Substitutions in a minibinder against a HicA family toxin

The surface that the binder covers combines several strands, neighboring loops and one face of a helix, and it presents basic, polar and hydrophobic side chains. It belongs to a type II toxin-antitoxin system HicA family toxin from an Anaerolineae bacterium. All structures and outcomes here are computed rather than measured, with each effect obtained by comparing how predicted interfaces score.

Target sequence: MTRKQKRLQRIRNNPKNVHPDDLQRILEDHGFELVRIRGSHHAFAGFVGREERNITIPIHSKVVKTVYVREVLALIDEIEALSEDGTSHDEA

Starting binder sequence: SEEEFVEEMGEDVVDWLKGEAEEQGDPEAAAEAKAASEELRQAFGRTVLSRIIEREGVTIEELMANPSLIFQFLDRNPEEMLRRFPRFFRRFSQ

Folding the sequences together gives this model.
Amino acid sequence: MTRKQKRLQRIRNNPKNVHPDDLQRILEDHGFELVRIRGSHHAFAGFVGREERNITIPIHSKVVKTVYVREVLALIDEIEALSEDGTSHDEA
Amino acid sequence: SEEEFVEEMGEDVVDWLKGEAEEQGDPEAAAEAKAASEELRQAFGRTVLSRIIEREGVTIEELMANPSLIFQFLDRNPEEMLRRFPRFFRRFSQ
Repeated sequence: MTRKQKRLQRIRNNPKNVHPDDLQRILEDHGFELVRIRGSHHAFAGFVGREERNITIPIHSKVVKTVYVREVLALIDEIEALSEDGTSHDEA
Repeated sequence: SEEEFVEEMGEDVVDWLKGEAEEQGDPEAAAEAKAASEELRQAFGRTVLSRIIEREGVTIEELMANPSLIFQFLDRNPEEMLRRFPRFFRRFSQ
């Protein structure tokens, strides 16, 4: 497993103890960019397939609330499902 | 659970509105929210969530699956909730 895959698996195994830096890294690894900060709320934008998606993560402490971690993980599952088809069946 | 979700979201909703009030140049409203009891902040957060559910026609289950929708709905029309923000805390802060 790559460093990205190990980080993602670590988060999947323990979603209740996720540091905001790690969560931001997996978002950025999947093409999401930080587009706005409003107070503690960090808004990210990116694409799932051809659809623009937005996700907002409040960062107050060293641990992100599990509800937001689960939302990010579900988003990444969607992205990886699309990429898995492309990765498994390269046209070239 | 739904009850835990509402408690967690209530805090974050108030915090979102506090940040927006600061950007709009209303630091007194933000300070009043910061000074308010946790119980009062939670009560306001529940009120905002209830209004989002009613207004947007979404379910609590949908919001639990995608909490970012809450902030998207707030960002779409923050004025309504910002008007209530200082009035709520002044009115109920005793």

The binder meets the target mainly through its first and fifth helices. Every substitution is in the binder, and each mutant is compared with the baseline, the best design so far, which is initially the starting sequence.

What happens when Glu8 is changed to Ile? The substitution is predicted to weaken binding greatly. Glu8, in the first helix, makes a backbone hydrogen bond to the target's Lys65, whereas the mutant cannot be placed on the target with confidence. An acid may suit the neighborhood of that lysine better than a branched hydrocarbon, but without a reliable pose this is tentative.

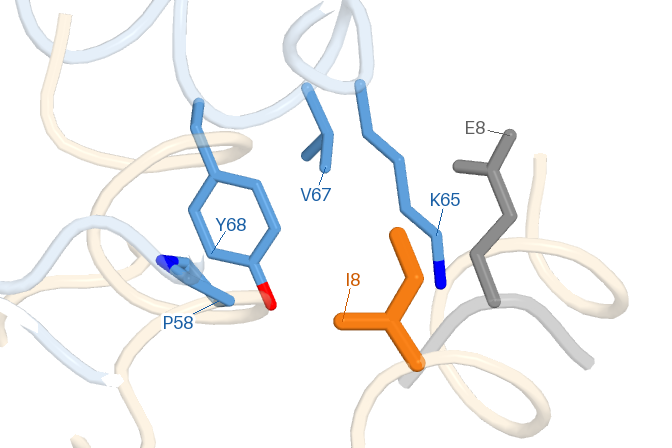
Glu8 to Ile, laid onto the earlier pose, with target Pro58, Lys65, Val67 and Tyr68; the old side chain is gray, the new one orange and target residues blue. The close-ups each come from a single predicted structure, whose polar contacts are dashed; a bond that most other predictions lack is treated as absent in the text.

How does Gln72 to Pro, in the fifth helix, fare? It is far inferior by the score. Gln72 hydrogen bonds to the backbone of target Asn54, while proline makes no lasting contact. The binder's Ser68 gains packing against target Thr56 but loses its hydrogen bond there and its contact with target Ile55, and binder Phe5 leaves target Val67. Proline lacks the amide hydrogen that a helix needs, so it probably distorts this one.

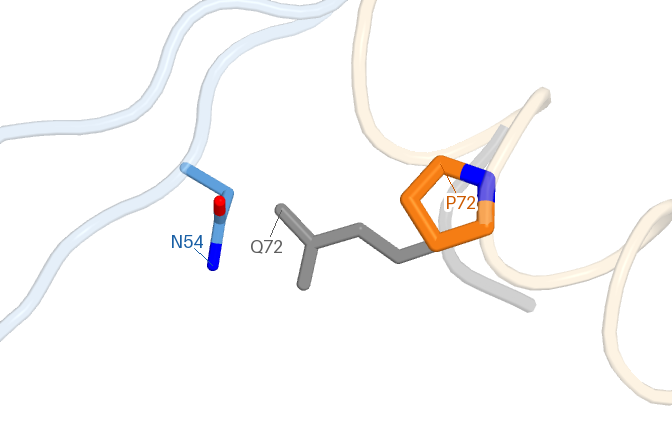
Gln72 to Pro, with target Asn54.

What is the effect of Asn66 to Lys, in the loop before the fifth helix? It is predicted to be neutral, and the baseline stays. Asn66 only grazes the target's Arg53 and Glu71, and lysine puts a positive charge near that arginine. Binder Asp15 gains a hydrogen bond to the backbone of target Ser40, while binder Asp12 stops packing against target Lys65. The exposed, flexible charge is apparently tolerated.

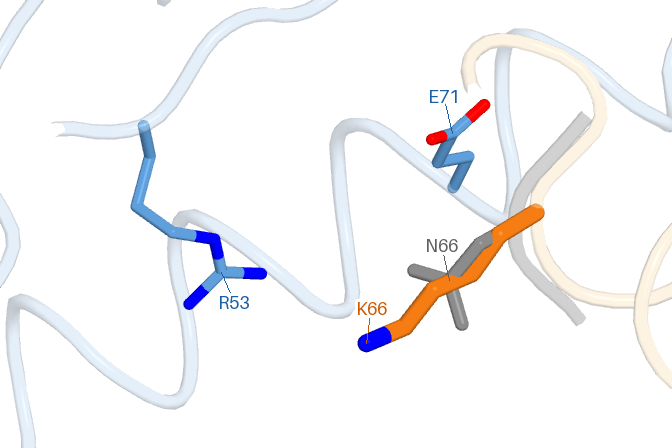
Asn66 to Lys, with target Arg53 and Glu71.

What follows from combining Pro67 to Asp with Ser68 to Phe? The predicted effect is strongly negative. Pro67 rests against the target's Val67, Tyr68 and Glu71; aspartate keeps the tyrosine contact, adding a hydrogen bond to it and a salt bridge to target Lys65. Phenylalanine packs against target Ile55, Ile57, Tyr68 and Glu71 but gives up the serine's hydrogen bonds to target Thr56 and Glu71. The binder's Phe5, Met9 and Glu11 also lose contacts. The new pair may shift how the binder sits, though neither substitution can be singled out.

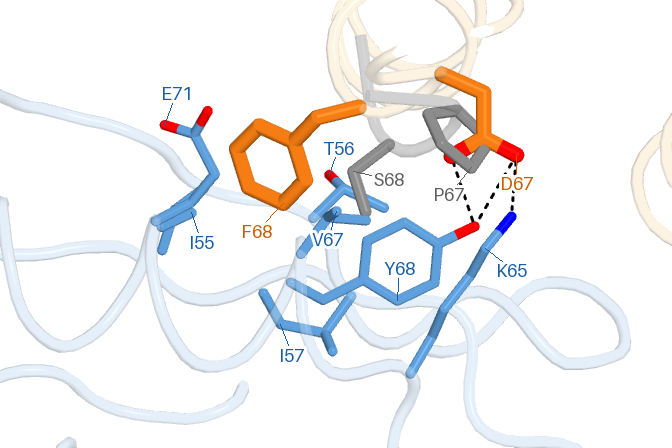
Pro67 to Asp and Ser68 to Phe, the old binder laid onto the new pose, with target Ile55, Thr56, Ile57, Lys65, Val67, Tyr68 and Glu71.

What does Phe5 to Leu do in the first helix? It is computed to be highly unfavorable. Phe5 packs against target Val67, which leucine hardly reaches. Binder Met9 also loses target Tyr68, and binder Ser68 loses its packing on target Ile55 and its hydrogen bond to target Thr56. Hydrophobicity alone seems insufficient here, and the larger ring may help seat the whole binder.

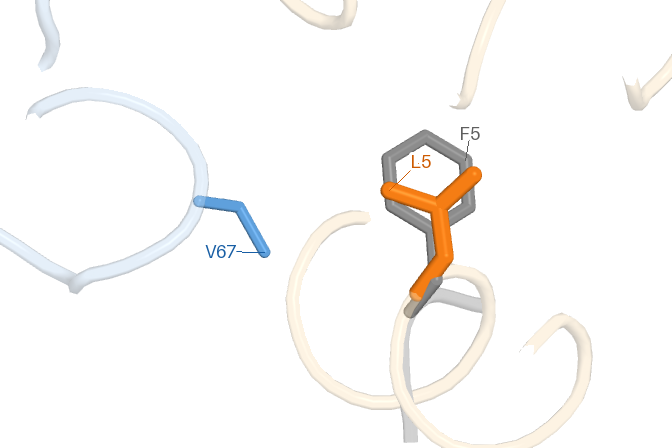
Phe5 to Leu, with target Val67.

How does Asn66 to Arg perform together with Ile70 to Val? The pair is predicted to strengthen binding, and this mutant becomes the baseline. Arg66 lies near the like charge of target Arg53, and neither residue at position 70, in the fifth helix, holds a contact with the target. Binder Asp15 gains packing on target His41, binder Ser68 trades its hydrogen bond to target Thr56 for packing, and binder Met9 loosens from target Tyr68. These contacts do not explain the gain or show which substitution provides it.

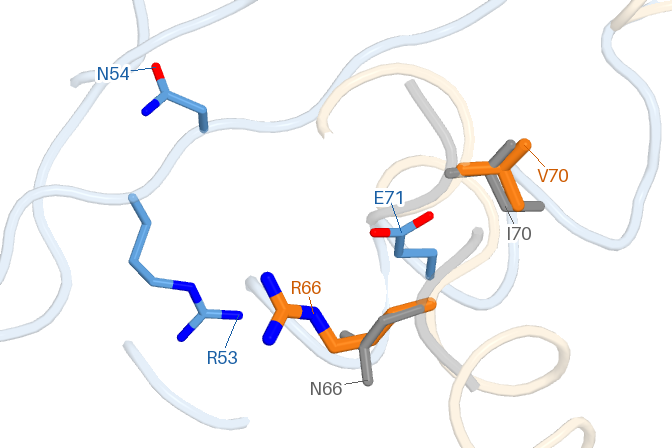
Asn66 to Arg and Ile70 to Val, with target Arg53, Asn54 and Glu71.

What results from Glu20 to Asp plus Pro67 to Arg? The mutant is much inferior by the score. In the first helix, the shorter Asp20 keeps the salt bridge to target Arg38 but no longer packs against it, although binder Trp16 now does. Arg67 still touches target Val67 and Tyr68, with a backbone hydrogen bond replacing the packing on target Glu71. Binder Phe5 loses target Val67, and binder Phe71 loses target Pro58. The shorter acid, the loss of proline's rigidity, or both could be responsible.

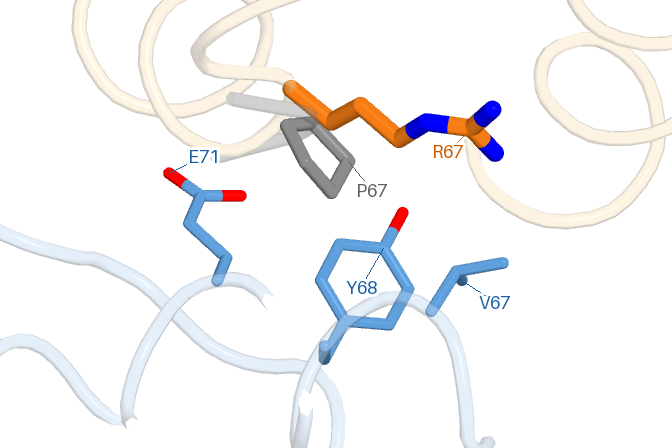
Pro67 to Arg, with target Val67, Tyr68 and Glu71.

How does the design respond to Trp16 to Phe, in the first helix? The substitution is predicted to be deleterious. Both rings pack against target His41, and the mutant even recovers the contact of binder Met9 with target Tyr68 and the hydrogen bond of binder Ser68 to target Thr56. The contacts leave the decline unexplained, though the broader indole may fill this space better.

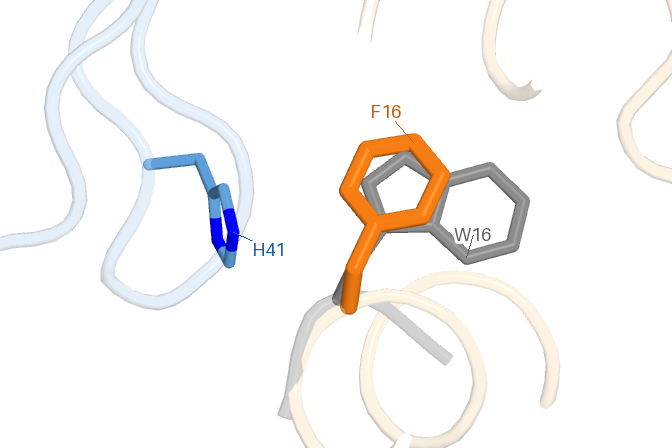
Trp16 to Phe, with target His41.

What about Met9 to Glu, also in the first helix? This is predicted to weaken binding sharply. Met9 only brushes target Tyr68 in the baseline, and glutamate forms a hydrogen bond to it. However, binder Phe5 comes off target Val67 and binder Phe71 comes off target Pro58. A charge beside this hydrophobic patch probably costs more than the new bond returns.

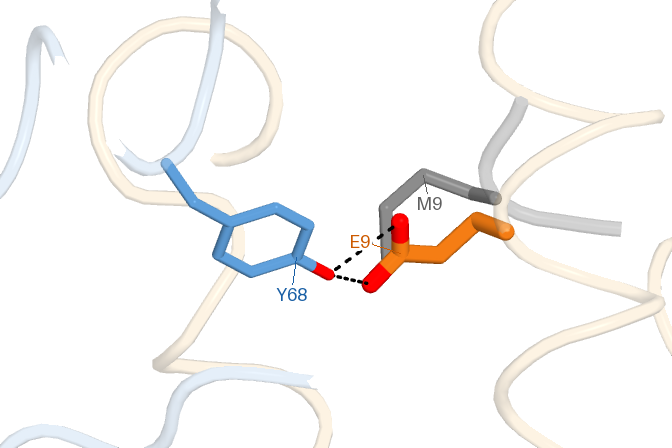
Met9 to Glu, with target Tyr68.

What is the outcome of Asp75 to Gly, in the fifth helix? The score is essentially unchanged, so Asp75 is kept. Its salt bridge to target Arg38 disappears with the side chain, while binder Ser68 regains its hydrogen bond to target Thr56. The bridge may be dispensable because binder Glu20 also pairs with that arginine.

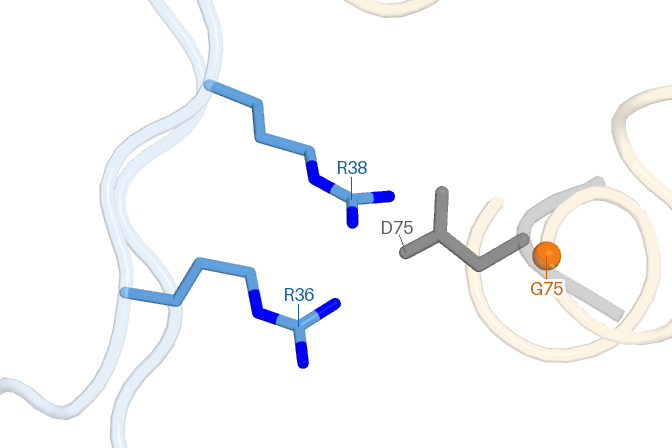
Asp75 to Gly, with target Arg36 and Arg38.

How do Asp15 to Thr and Arg66 to Pro fare together? Their predicted effect is very negative. Asp15, in the first helix, hydrogen bonds to target Ser40 and packs against target His41 and His60; threonine retains only the His60 contact. Pro66 removes the charge near target Arg53 and packs on target Glu71. Binder Trp16 gains target Arg38, and binder Phe5 loses target Val67. The missing hydrogen bond is a plausible cause, but this mutant cannot separate the two substitutions.

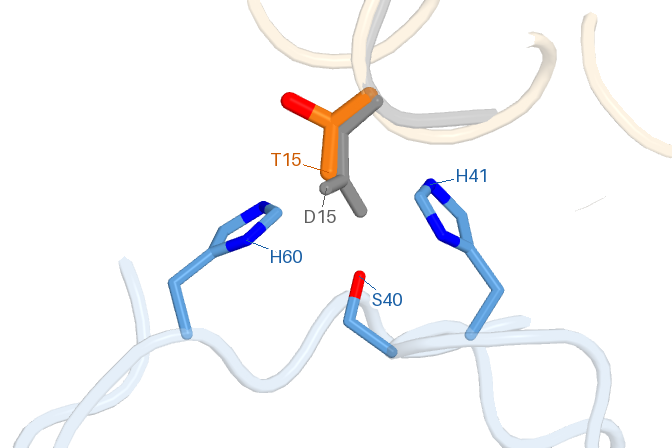
Asp15 to Thr, with target Ser40, His41 and His60.

What does Arg66 to Met do? It is computed to be unfavorable. Methionine removes the like-charge pairing but makes only glancing contact with target Arg53 and Glu71. Binder Asp15 loses its packing on target His41, and binder Ser68 regains its hydrogen bond to target Thr56. Arginine thus appears to contribute to the baseline. Charge alone is an unlikely reason, since lysine was no better than asparagine.

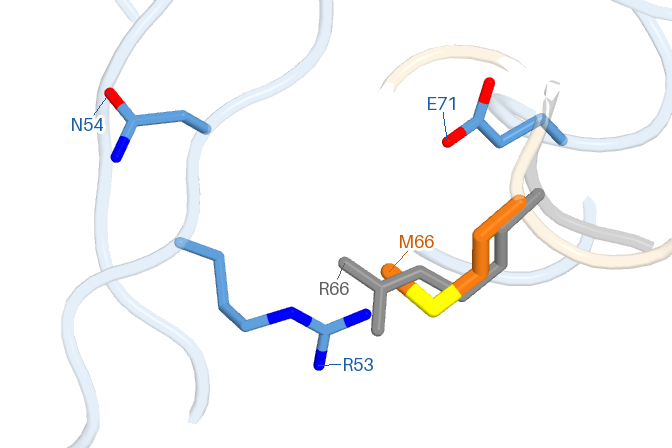
Arg66 to Met, with target Arg53, Asn54 and Glu71.

Where does Gln72 to Asn leave the design? It is superior by the score and is carried forward as the baseline, along with Arg66 and Val70. Gln72 packs on target Asn54 and hydrogen bonds to its backbone, whereas the shorter amide scarcely meets it. Binder Ser68 exchanges packing on target Thr56 for a hydrogen bond to its backbone, and binder Asp12 stops packing on target Lys65. A shorter side chain may let the helix settle against the strand. The result also suggests that proline's cost here came from distortion rather than from the lost bond.

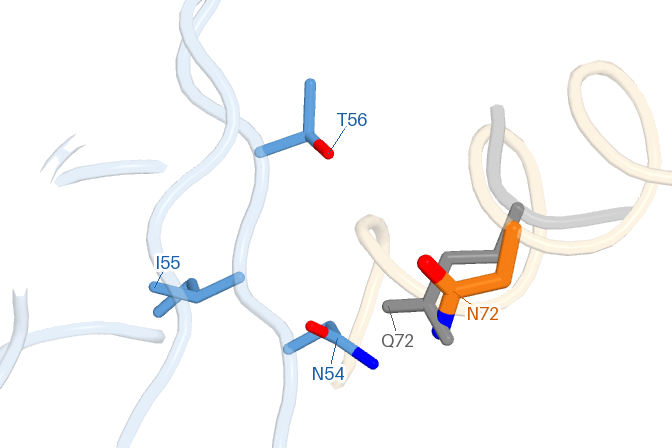
Gln72 to Asn, with target Asn54, Ile55 and Thr56.

How does Trp16 to Phe behave on this baseline? It is predicted to be strongly deleterious. Phenylalanine keeps the packing on target His41 and adds target Arg38, so no lost contact accounts for the drop. Tryptophan is preferred in both backgrounds, perhaps for its size.

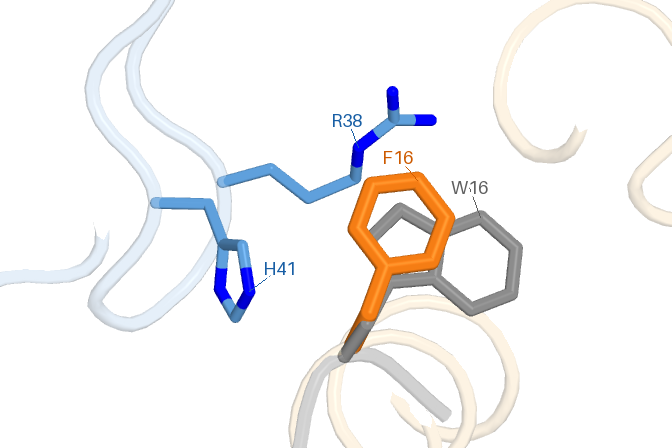
Trp16 to Phe, with target Arg38 and His41.

And if Trp16 to Phe is paired with Thr47 to Leu? The combination is far inferior to the baseline by the score. Phe16 packs on target His41 as tryptophan does, but binder Asp15 loses its hydrogen bond to target Ser40. Position 47, in the third helix, has no stable target contact with either side chain. Phe16 alone already carries a large penalty, and leucine does not rescue it.

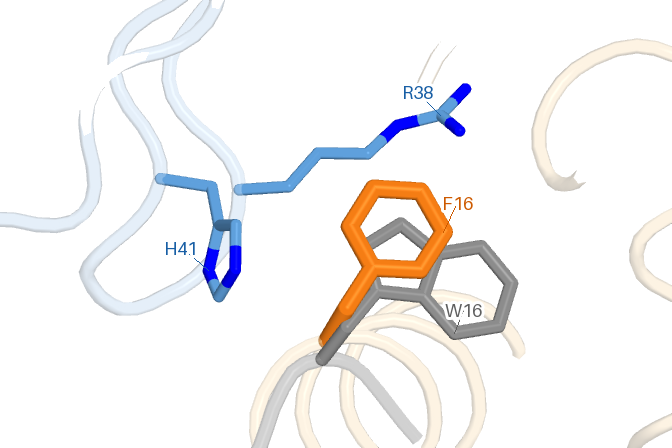
Trp16 to Phe, with target Arg38 and His41.

What comes of Ser68 to Met? Binding is predicted to weaken substantially. Methionine preserves the packing on target Ile55 and the backbone hydrogen bond to target Glu71, but it cannot make the hydroxyl's bonds to that glutamate and to the backbone of target Thr56. Binder Phe5 also loses target Val67. The site seems to need a small polar side chain, which fits the earlier mutant containing Phe68.

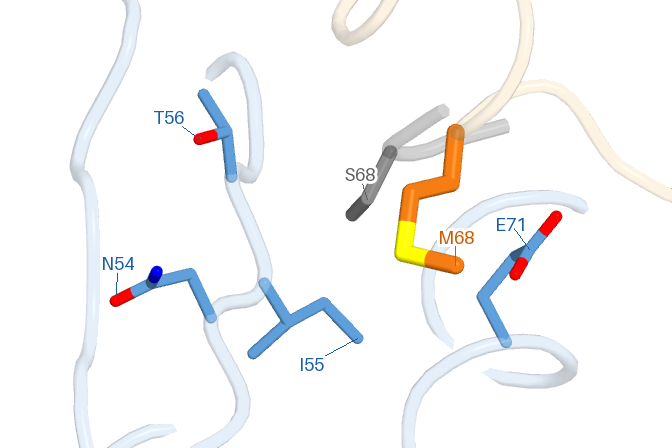
Ser68 to Met, with target Asn54, Ile55, Thr56 and Glu71.

What does Asp15 to Thr do by itself? It is computed to be very unfavorable. Threonine again touches only target His60, giving up the hydrogen bond to target Ser40 and the packing on target His41. This substitution is therefore enough for a large loss without Pro66. A carboxylate probably reaches into this polar cluster better than a short, branched alcohol.

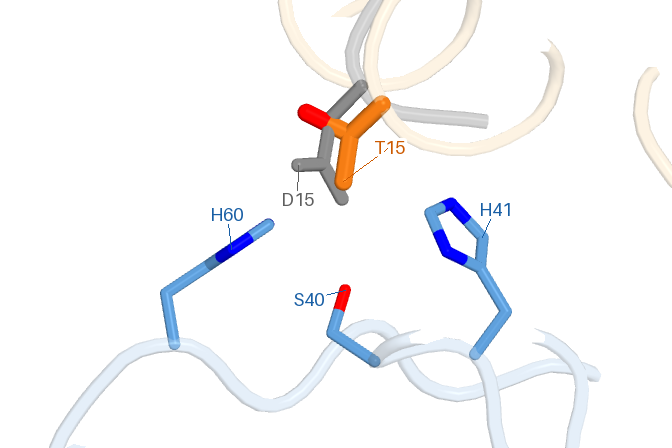
Asp15 to Thr, with target Ser40, His41 and His60.

How does Glu20 to Lys fare alongside Pro67 to Leu? The predicted effect is severely negative. In the baseline, Glu20 packs and forms a salt bridge with target Arg38, and Pro67 sits on target Val67, Tyr68 and Glu71. The mutant yields no trustworthy pose, so its contacts are unknown. Lysine could repel the arginine and leucine could fit less well than the compact ring, but their shares cannot be separated.

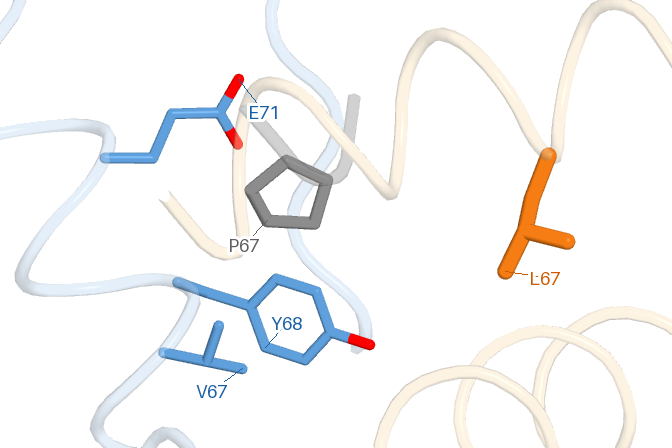
Pro67 to Leu, laid onto the earlier pose, with target Val67, Tyr68 and Glu71.

What is the effect of Thr47 to Leu alone? The substitution is predicted to be deleterious. Neither side chain maintains contact with the target, so the interface offers no explanation. An indirect effect on the binder's own fold is possible.

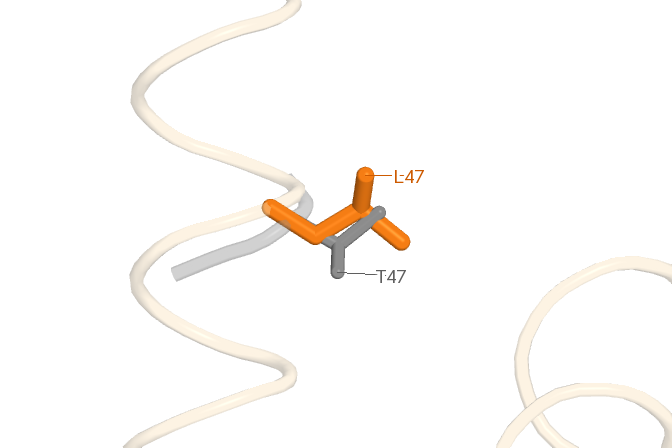
Thr47 to Leu, with no target residue near enough to be drawn.

The best design overall carries Asn66 to Arg, Ile70 to Val and Gln72 to Asn. It is superior to the start by the score, and its interface is predicted with confidence.

Final binder sequence: SEEEFVEEMGEDVVDWLKGEAEEQGDPEAAAEAKAASEELRQAFGRTVLSRIIEREGVTIEELMARPSLVFNFLDRNPEEMLRRFPRFFRRFSQ

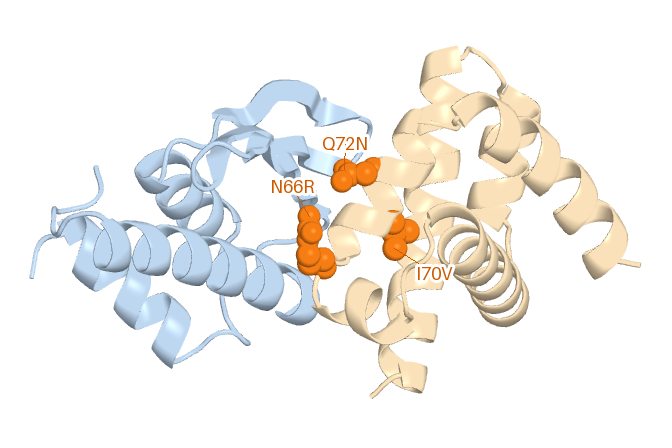
The whole final complex, with the target pale blue, the binder pale orange and side chains that differ from the start as orange spheres.

The predictions favor a binder that covers the target's Val67 and Tyr68 with nonpolar side chains: an aromatic ring at position 5, methionine at 9 and probably proline at 67, which was replaced only in double mutants. They favor Trp16 against target His41, Asp15 among target Ser40, His41 and His60, and a small hydroxyl at 68 to bond with target Thr56 and Glu71. Binder Asp12 and Phe71 contact target His41, Pro58 and Tyr68, among others, but were never varied.

Acids on the binder complement the target's Lys65 and Arg38. The predictions support keeping Glu8 and, less certainly, Glu20, while Asp75 appears optional. They also prefer Arg66, in the company of Val70, and Asn72. They disfavor smaller side chains at 5 and 16, a negative charge at 9, threonine at 15, bulk at 68, proline at 72 and leucine at 47, and an added contact is no guarantee of stronger predicted binding.